# Side-chain substitutions in a nanobody directed at RimM

The target was RimM, a ribosome maturation factor from Gammaproteobacteria. The binding site lay on strands and loops near the C-terminal end of the sequence shown.

Target sequence: MPVAERWVVLGRVTGAYGVRGWVKVRSYTQPADNILRYTPWWIAQQGGQKEYPVVSGRVQGGFVVAQLAGLDVREAAMALAGSAISAPRSLLPPLPAGEYYWSDLIGLKVVNQEGVDFGTVTRLFETGANDVLVVDDGETERFIPYVFGMYVSAVDLEAGLMRVDWDADF

Starting nanobody: EVQLVESGGGLVQPGGSLRLSCVGSGRTSSIILMGWYRQAPGQEPEFLARIFVEGPIEYADSVKGRFTISRDLAKSTVYLQMDYLKPEDTAVYYCNAWLRENLTEAWGQGTQVTVSS

Co-folded model of the target and the binder:
């Protein structure tokens, strides 16, 4: 069966860096500078996405900053602020076992080891420690740290399923 | 609208112990987890320990076995027991809480811990 190309959001442009068209980026990759290895970036703009090869980049003062081909003035970089940075899933390298892109995890059905349906992963948030899954069944939100081998025992992307070691009752 | 106040910091000799307290006030029913971070001058904040309202606890590898987080739910208080302190534990220690609404953070003002060599 044919499937639509999946797009993975890798981060967001947060603003311009300097006067020569570099961008500041909030990365959703681990480590944060991993986003620089996925070139080109596809950045949402008026009328769709536009392809931007990554020319250079680095971590700077707790940000990722990047030079994009075709972006050479501050005003152009500022015009991208707030835009999602994406790549086709098929072009991304596989991750080591137990590591997943956030976009891979969002939407998965979550069940605990006793088969209780906790609903789906709706988002994640970064805390300076392990990321935390927000899992919502429409009645209850649960906040589960993503620790593969401890609180997350299995991720099956083909089945759309995540299994957790988390108690259903409080 | 949660306020966090740390206490219990101070000067201690290497090998000694301290117990930090963090008292929450305001809309404490919004808290989904509480934890401890530390920051030395010129360094990034370092996660130490956290406890989810449901009970699960996480520790950073660097402090596992030496630091213990605990709580008193009736007092909206979280504690950090720090044993076998080393000079590299010298830092300002911060209490942190995550709030259910909009997934926002609250931070305390910090308490200084100094381990003299």
């Amino acid at each position: 069966m044919p499937v639509a190309e999946r797009w993975v959001v890798l981060g967001r442009v947060t603003g311009a860096y300097g006067v020569r068209g570099w961008v500041k980026v909030r990365s959703y990759t681990q480590p944060a500078d991993n986003i620089l290895r996925y070139t080109p970036w596809w950045i949402a703009q008026q009328g769709g996405q536009k392809e931007y090869p990554v020319v250079s980049g680095r971590v700077q003062g707790g940000f990722v900053v990047a030079q994009l081909a075709g972006l050479d003035v501050r005003e152009a970089a500022m015009a991208l602020a707030g835009s999602a940075i994406s790549a086709p899933r098929s072009l991304l390298p596989p991750l080591p076992a137990g590591e997943y892109y956030w976009s891979d995890l969002i939407g998965l059905k979550v069940v605990n080891q006793e088969g209780v349906d906790f609903g789906t992963v709706t988002r994640l948030f970064e805390t300076g420690a392990n990321d935390v899954l927000v899992v919502d069944d429409g009645e209850t939100e649960r906040f589960i740290p993503y620790v593969f081998g401890m609180y997350v025992s299995a991720v099956d992307l083909e089945a759309g399923l995540m299994r957790v070691d988390w108690d259903a009752d409080f | 609208e949660v306020q966090l106040v740390e206490s219990g910091g101070g000067l201690v000799q290497p090998g000694g112990s301290l117990r930090l307290s963090c008292v929450g006030s305001g809309r404490t029913s919004s808290i989904i987890l509480m934890g401890w971070y530390r920051q030395a001058p010129g360094q990034e904040p370092e996660f130490l320990a956290r406890i989810f309202v449901e009970g699960p606890i996480e520790y950073a590898d660097s402090v596992k076995g030496r630091f213990t987080i605990s709580r008193d739910l009736a007092k909206s208080t979280v504690y950090l027991q720090m044993d076998y302190l080393k000079p590299e534990d010298t830092a300002v220690y911060y209490c942190n809480a995550w709030l259910r609404e909009n997934l926002t953070e609250a931070w305390g003002q910090g308490t200084q811990v100094t381990v003299s060599s």

Residues are numbered sequentially along each chain, not by an antibody scheme. The target's site included strand residues Arg123, Phe125, Val132, Val134, Glu141, Phe143 and Pro145, the loop from Glu126 to Asn130, and loop residues Tyr151, Trp166 and Phe170.

All structures and binding outcomes were computed, and none was measured. Each design altered the nanobody and was compared with the baseline, the best design up to that point.

## 1. Glu54Ser

Glu54Ser, in CDR2, was predicted to be advantageous and became the baseline. Both side chains lay against target Phe170, so contacts did not explain the gain. A small, neutral residue may be easier to accommodate beside that ring than a carboxylate.

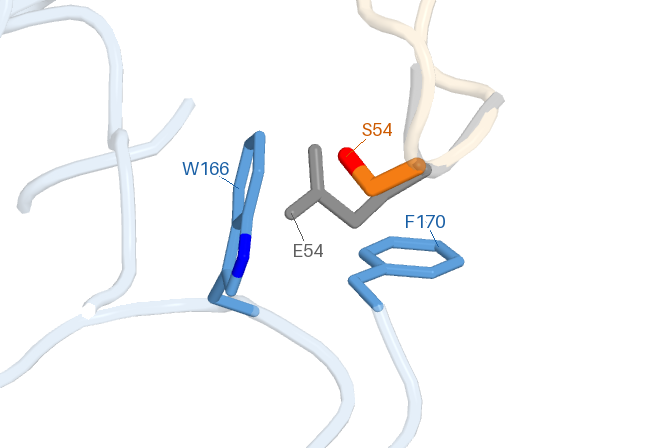
Glu54Ser near target Trp166 and Phe170, with the old side chain gray, the new one orange and target residues blue. Dashes in these pictures mark polar contacts in a single prediction; the text follows the consensus of the predictions, so the two can differ.

## 2. Pro56Leu

The calculation favored Pro56Leu in CDR2, and it was carried forward. Proline had contacted target Trp166 and Phe170; leucine also reached Pro145 and Tyr151, probably covering this hydrophobic patch more fully. Elsewhere, binder Arg100 gained a salt bridge with target Glu141 and binder Leu103 met Val134, while binder Glu58 lost contact with Tyr151.

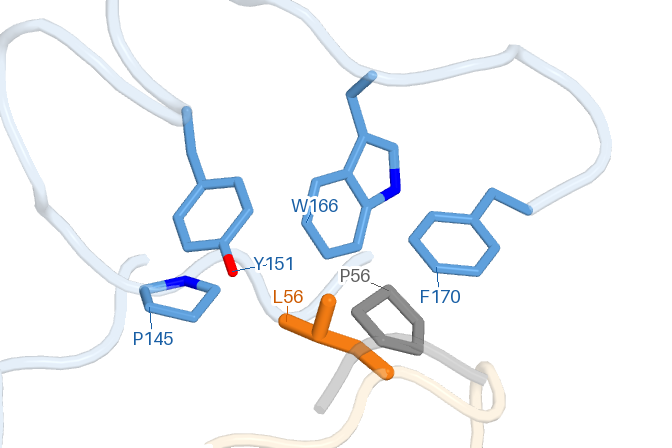
Pro56Leu with target Pro145, Tyr151, Trp166 and Phe170.

## 3. Val53Ile and Asn102Phe

Val53Ile in CDR2 with Asn102Phe in CDR3 was predicted to be tolerated, without a clear gain, and the baseline stood. Isoleucine rested on target Phe143 as valine had. Asparagine had grazed target Arg123, whereas phenylalanine found no stable partner. Binder Trp98 added a contact with target Glu126.

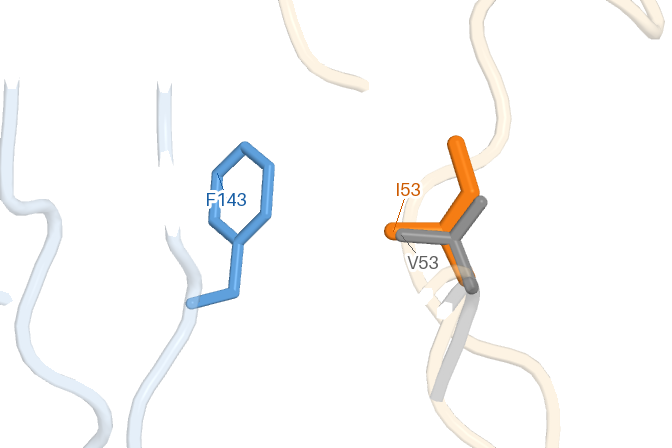
Val53Ile beside target Phe143.

## 4. Ser54Arg

Predicted affinity was lower with Ser54Arg, which was dropped. In the baseline, serine only brushed target Trp166 and Phe170, while arginine leaned on Phe170. Since glutamate had also fared worse than serine, long charged side chains seemed to suit this position poorly, whatever their sign.

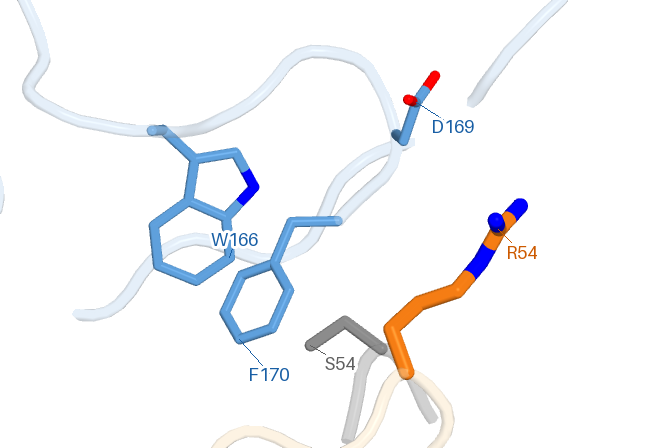
Ser54Arg near target Trp166, Asp169 and Phe170.

## 5. Ser54Trp and Leu56Val

Combining Ser54Trp and Leu56Val in CDR2 was predicted to be severely damaging, and neither was kept. The complex could not be modelled reliably. Tryptophan may have crowded the edge of the target's aromatic patch, or valine may have lacked leucine's reach across it; the two effects could not be separated.

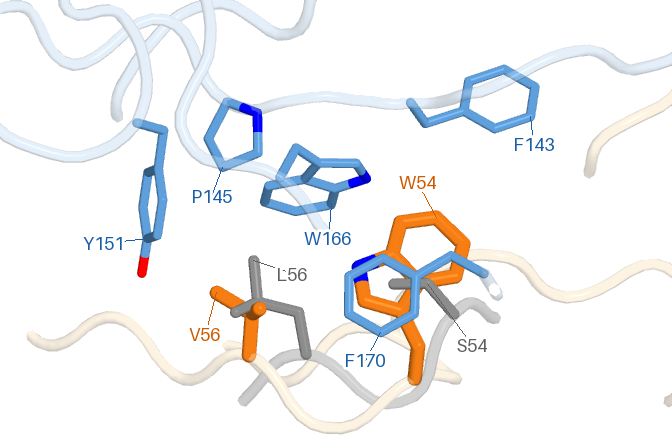
Ser54Trp and Leu56Val with target Phe143, Pro145, Tyr151, Trp166 and Phe170.

## 6. Trp98Met

Trp98Met, in CDR3, was strongly disfavored by the calculation and set aside. Tryptophan had spanned target Phe125 and Thr127, but methionine retained only Phe125. Binder Arg50 now packed against Thr127, while binder Phe52 and Leu103 lost target Phe143 and Val134, respectively. The broad, rigid indole probably helped seat the surrounding interface.

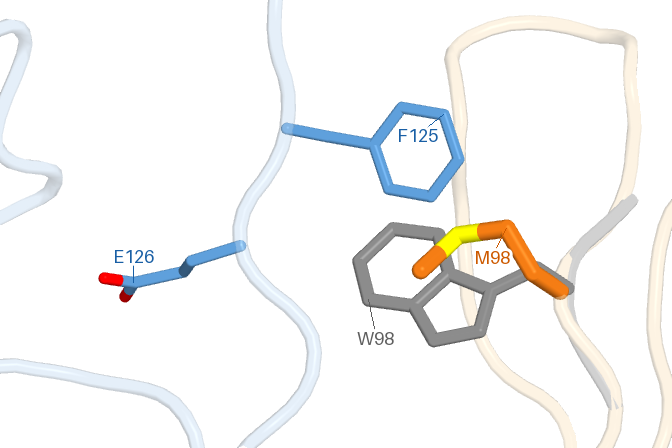
Trp98Met with target Phe125 and Glu126.

## 7. Arg50Pro

With Arg50Pro in CDR2, predicted affinity was far lower, and the baseline remained. Arginine had hydrogen-bonded to target Thr127 and the backbone of Asn130. The variant had no dependable binding geometry. Proline cannot donate these bonds and may also have distorted the nanobody's strand.

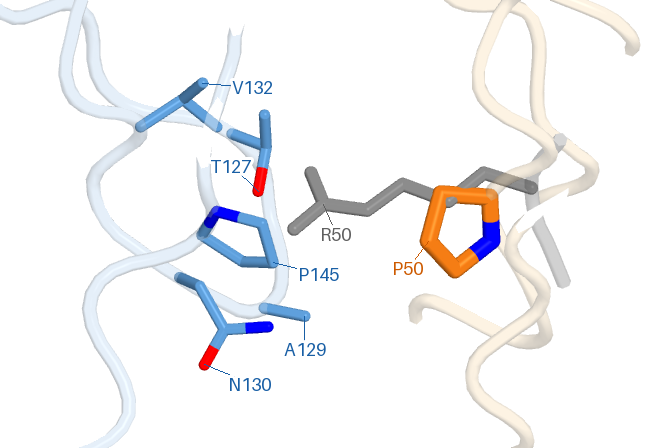
Arg50Pro with target Thr127, Ala129, Asn130, Val132 and Pro145.

## 8. Leu103Met

The calculation disfavored Leu103Met in CDR3, so leucine stayed. Both residues contacted target Arg123, Phe125 and Val134, leaving the loss unexplained by contacts. Branched leucine may fit this surface better than the more flexible methionine.

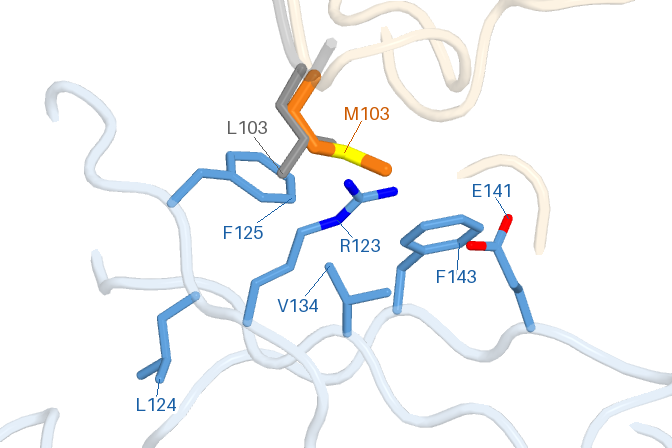
Leu103Met with target Arg123, Phe125, Val134 and neighboring residues.

## 9. Leu33Gln

Leu33Gln, in CDR1, was predicted to be highly damaging and was discarded. Leucine had packed against target Phe125, and the variant's placement was uncertain. A polar amide was probably a poor replacement at this hydrophobic contact.

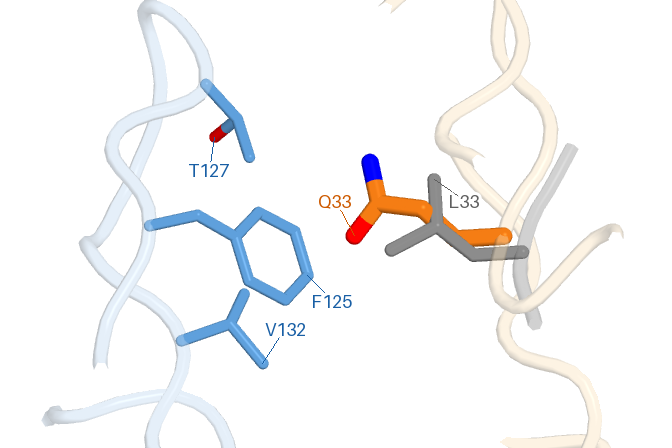
Leu33Gln near target Phe125, Thr127 and Val132.

## 10. Arg50Lys and Trp98Leu

Predicted affinity was much lower for Arg50Lys with Trp98Leu, and the pair was rejected. No reliable complex emerged. Lysine kept the charge but lacked the guanidinium group suited to bonding with both target Thr127 and Asn130. Leucine offered less surface than tryptophan for Phe125 and Thr127. Either substitution could have caused the loss.

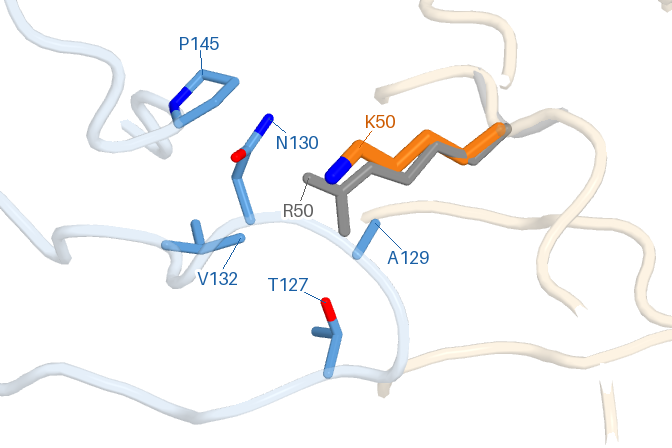
Arg50Lys with target Thr127, Ala129, Asn130, Val132 and Pro145.

## 11. Arg50Tyr and Trp98Leu

Arg50Tyr with Trp98Leu was heavily disfavored by the calculation, leaving the baseline in place. The binding mode was again unresolved. Tyrosine's single hydroxyl may not reproduce arginine's bonds to the target loop, but the simultaneous removal of Trp98 prevented a separate judgment.

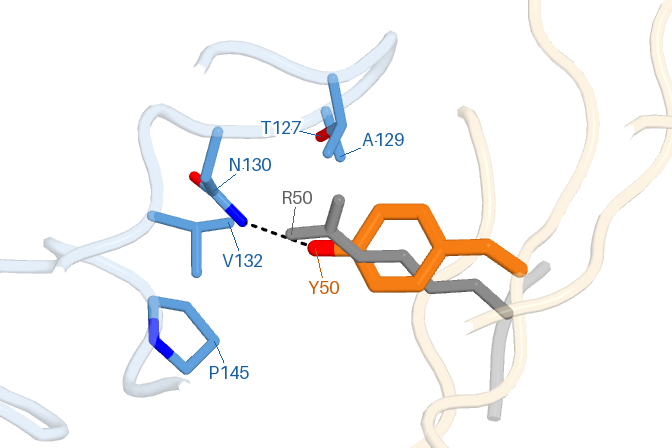
Arg50Tyr with target Thr127, Ala129, Asn130, Val132 and Pro145.

## 12. Ile32Leu

Ile32Leu, in CDR1, was predicted to be very damaging and was not retained. Isoleucine had contacted both target Phe125 and Phe143, whereas the variant could not be positioned with confidence. Because the two residues are isomers, side-chain shape or backbone preference probably mattered beyond hydrophobicity.

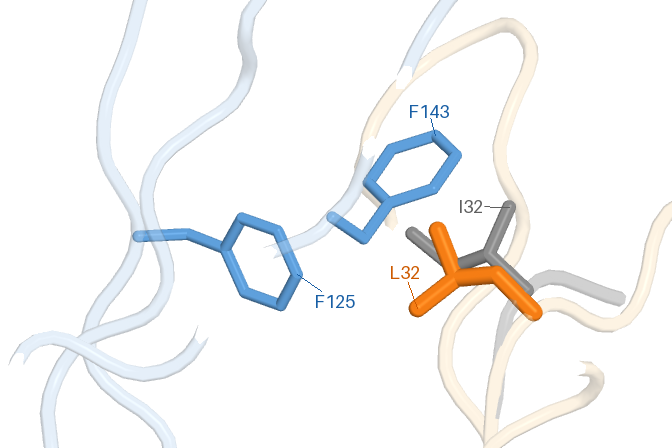
Ile32Leu with target Phe125 and Phe143.

## 13. Arg50Trp

Arg50Trp gave far lower predicted affinity and was dropped. It yielded no trustworthy complex. As with the other replacements here, a likely problem was the loss of arginine's hydrogen bonds to target Thr127 and Asn130, for which a bulky ring would be a poor substitute.

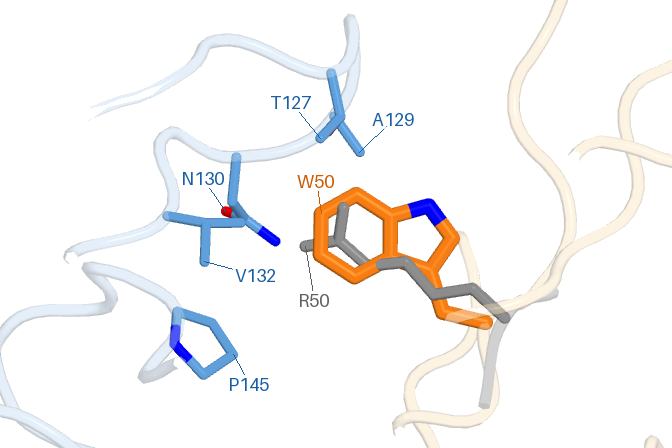
Arg50Trp with target Thr127, Ala129, Asn130, Val132 and Pro145.

## 14. Gly55Glu

Gly55Glu, in CDR2, was disfavored by the calculation and not adopted. Glycine had made marginal contact with target Phe170, and glutamate made no lasting contact. So small a difference did not readily explain the loss.

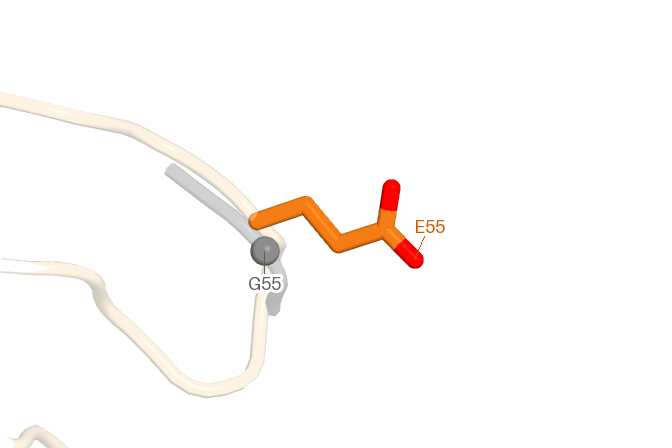
Gly55Glu, with no target residue close enough to be drawn.

## 15. Gly55Leu

Predicted affinity was lower with Gly55Leu, so glycine remained. Leucine lost the light touch on target Phe170 and engaged nothing else consistently. With both a charged and a hydrophobic replacement disfavored, the CDR2 turn may depend on glycine's backbone freedom.

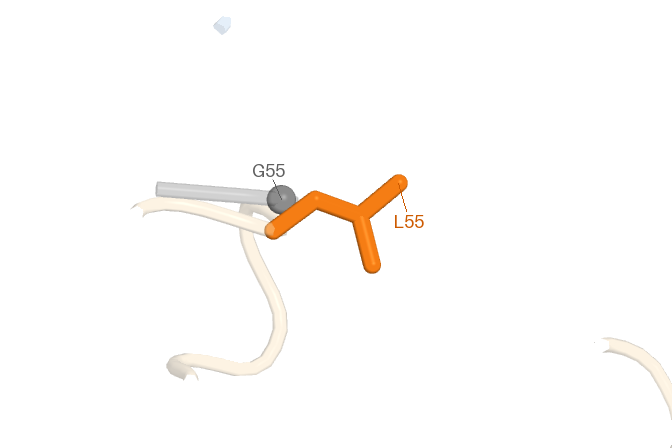
Gly55Leu, with no target residue within drawing range.

## 16. Asn102Gln

Asn102Gln, in CDR3, left predicted affinity essentially unchanged, and the baseline was kept. Asparagine's faint contact with target Arg123 gave way to no persistent contact. Together with design 3, this suggested that position 102 contributed little.

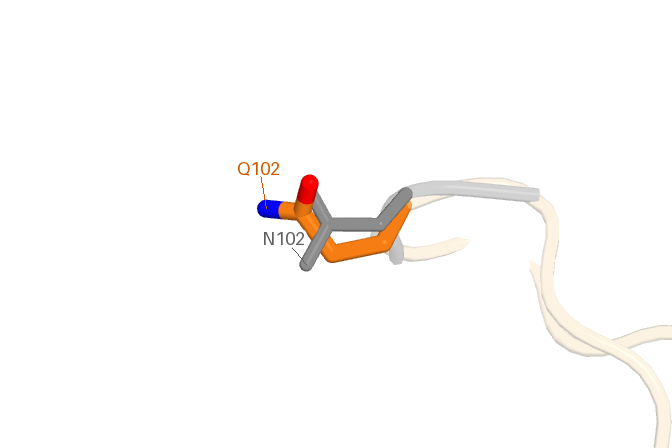
Asn102Gln, with no target residue near enough to be shown.

## 17. Val53Ile and Leu56Trp

Val53Ile with Leu56Trp was predicted to be advantageous and became the baseline. Isoleucine preserved the contact with target Phe143. Tryptophan gave up Pro145 but kept Tyr151, Trp166 and Phe170, plausibly a good setting for another aromatic ring. Binder Glu58 gained a hydrogen bond to target Tyr151, binder Trp98 reached Glu126, and binder Arg100 formed a backbone hydrogen bond with Arg123. Although Val53Ile had brought no evident gain in design 3, neither substitution was tested alone, so the credit belonged to the pair.

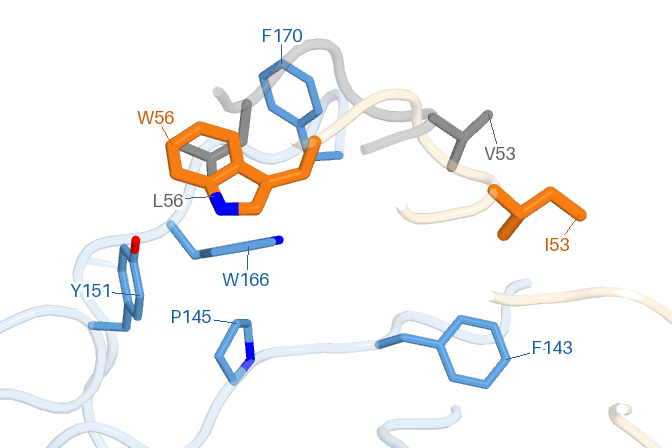
Val53Ile and Leu56Trp with target Phe143, Pro145, Tyr151, Trp166 and Phe170.

## 18. Leu33Ser and Leu103Tyr

The calculation strongly disfavored Leu33Ser in CDR1 with Leu103Tyr in CDR3, and neither was kept. Both leucines had contacted target Phe125, and Leu103 also met Arg123. The variant's orientation was uncertain. Serine may have been too small and polar, or tyrosine too large, but their contributions were not isolated.

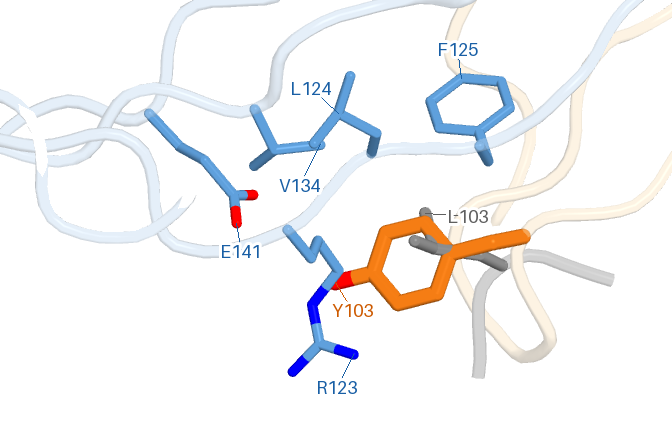
Leu103Tyr with target Arg123, Phe125, Val134 and neighboring residues.

## Final design and the target's preferences

Design 17 was the best overall, carrying Val53Ile, Glu54Ser and Pro56Trp relative to the start. Its predicted affinity was much higher than the starting nanobody's, and its interface was modelled with confidence.

Final nanobody: EVQLVESGGGLVQPGGSLRLSCVGSGRTSSIILMGWYRQAPGQEPEFLARIFISGWIEYADSVKGRFTISRDLAKSTVYLQMDYLKPEDTAVYYCNAWLRENLTEAWGQGTQVTVSS

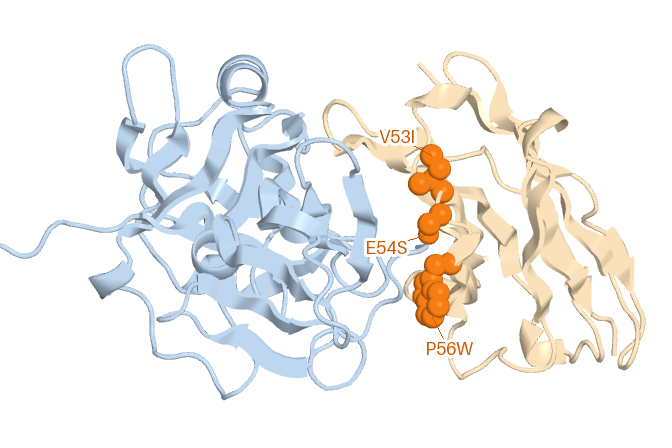
The final complex, with the target pale blue, the binder pale orange and side chains differing from the start as orange spheres.

Around target Phe125 and Phe143, the predictions favored closely fitted hydrophobic side chains: binder Ile32, Leu33, Trp98 and Leu103. Even conservative replacements were disfavored at 32 and 103, as were a polar residue at 33 and a smaller one at 98. At the target's Thr127 loop they favored hydrogen bonding from binder Arg50, since every design lacking it fared far worse.

Against target Tyr151, Trp166 and Phe170, the predictions favored a large hydrophobic residue at binder position 56, best of all tryptophan accompanied by Ile53. Beside it they favored small Ser54 and Gly55, arguing against long charged residues at 54 or added bulk at 55. Position 102 appeared permissive. Binder Tyr37, Phe47, Phe52, Glu58, Arg100 and Glu101 also contacted the target in the final model, but were never varied, so their preferences remained untested.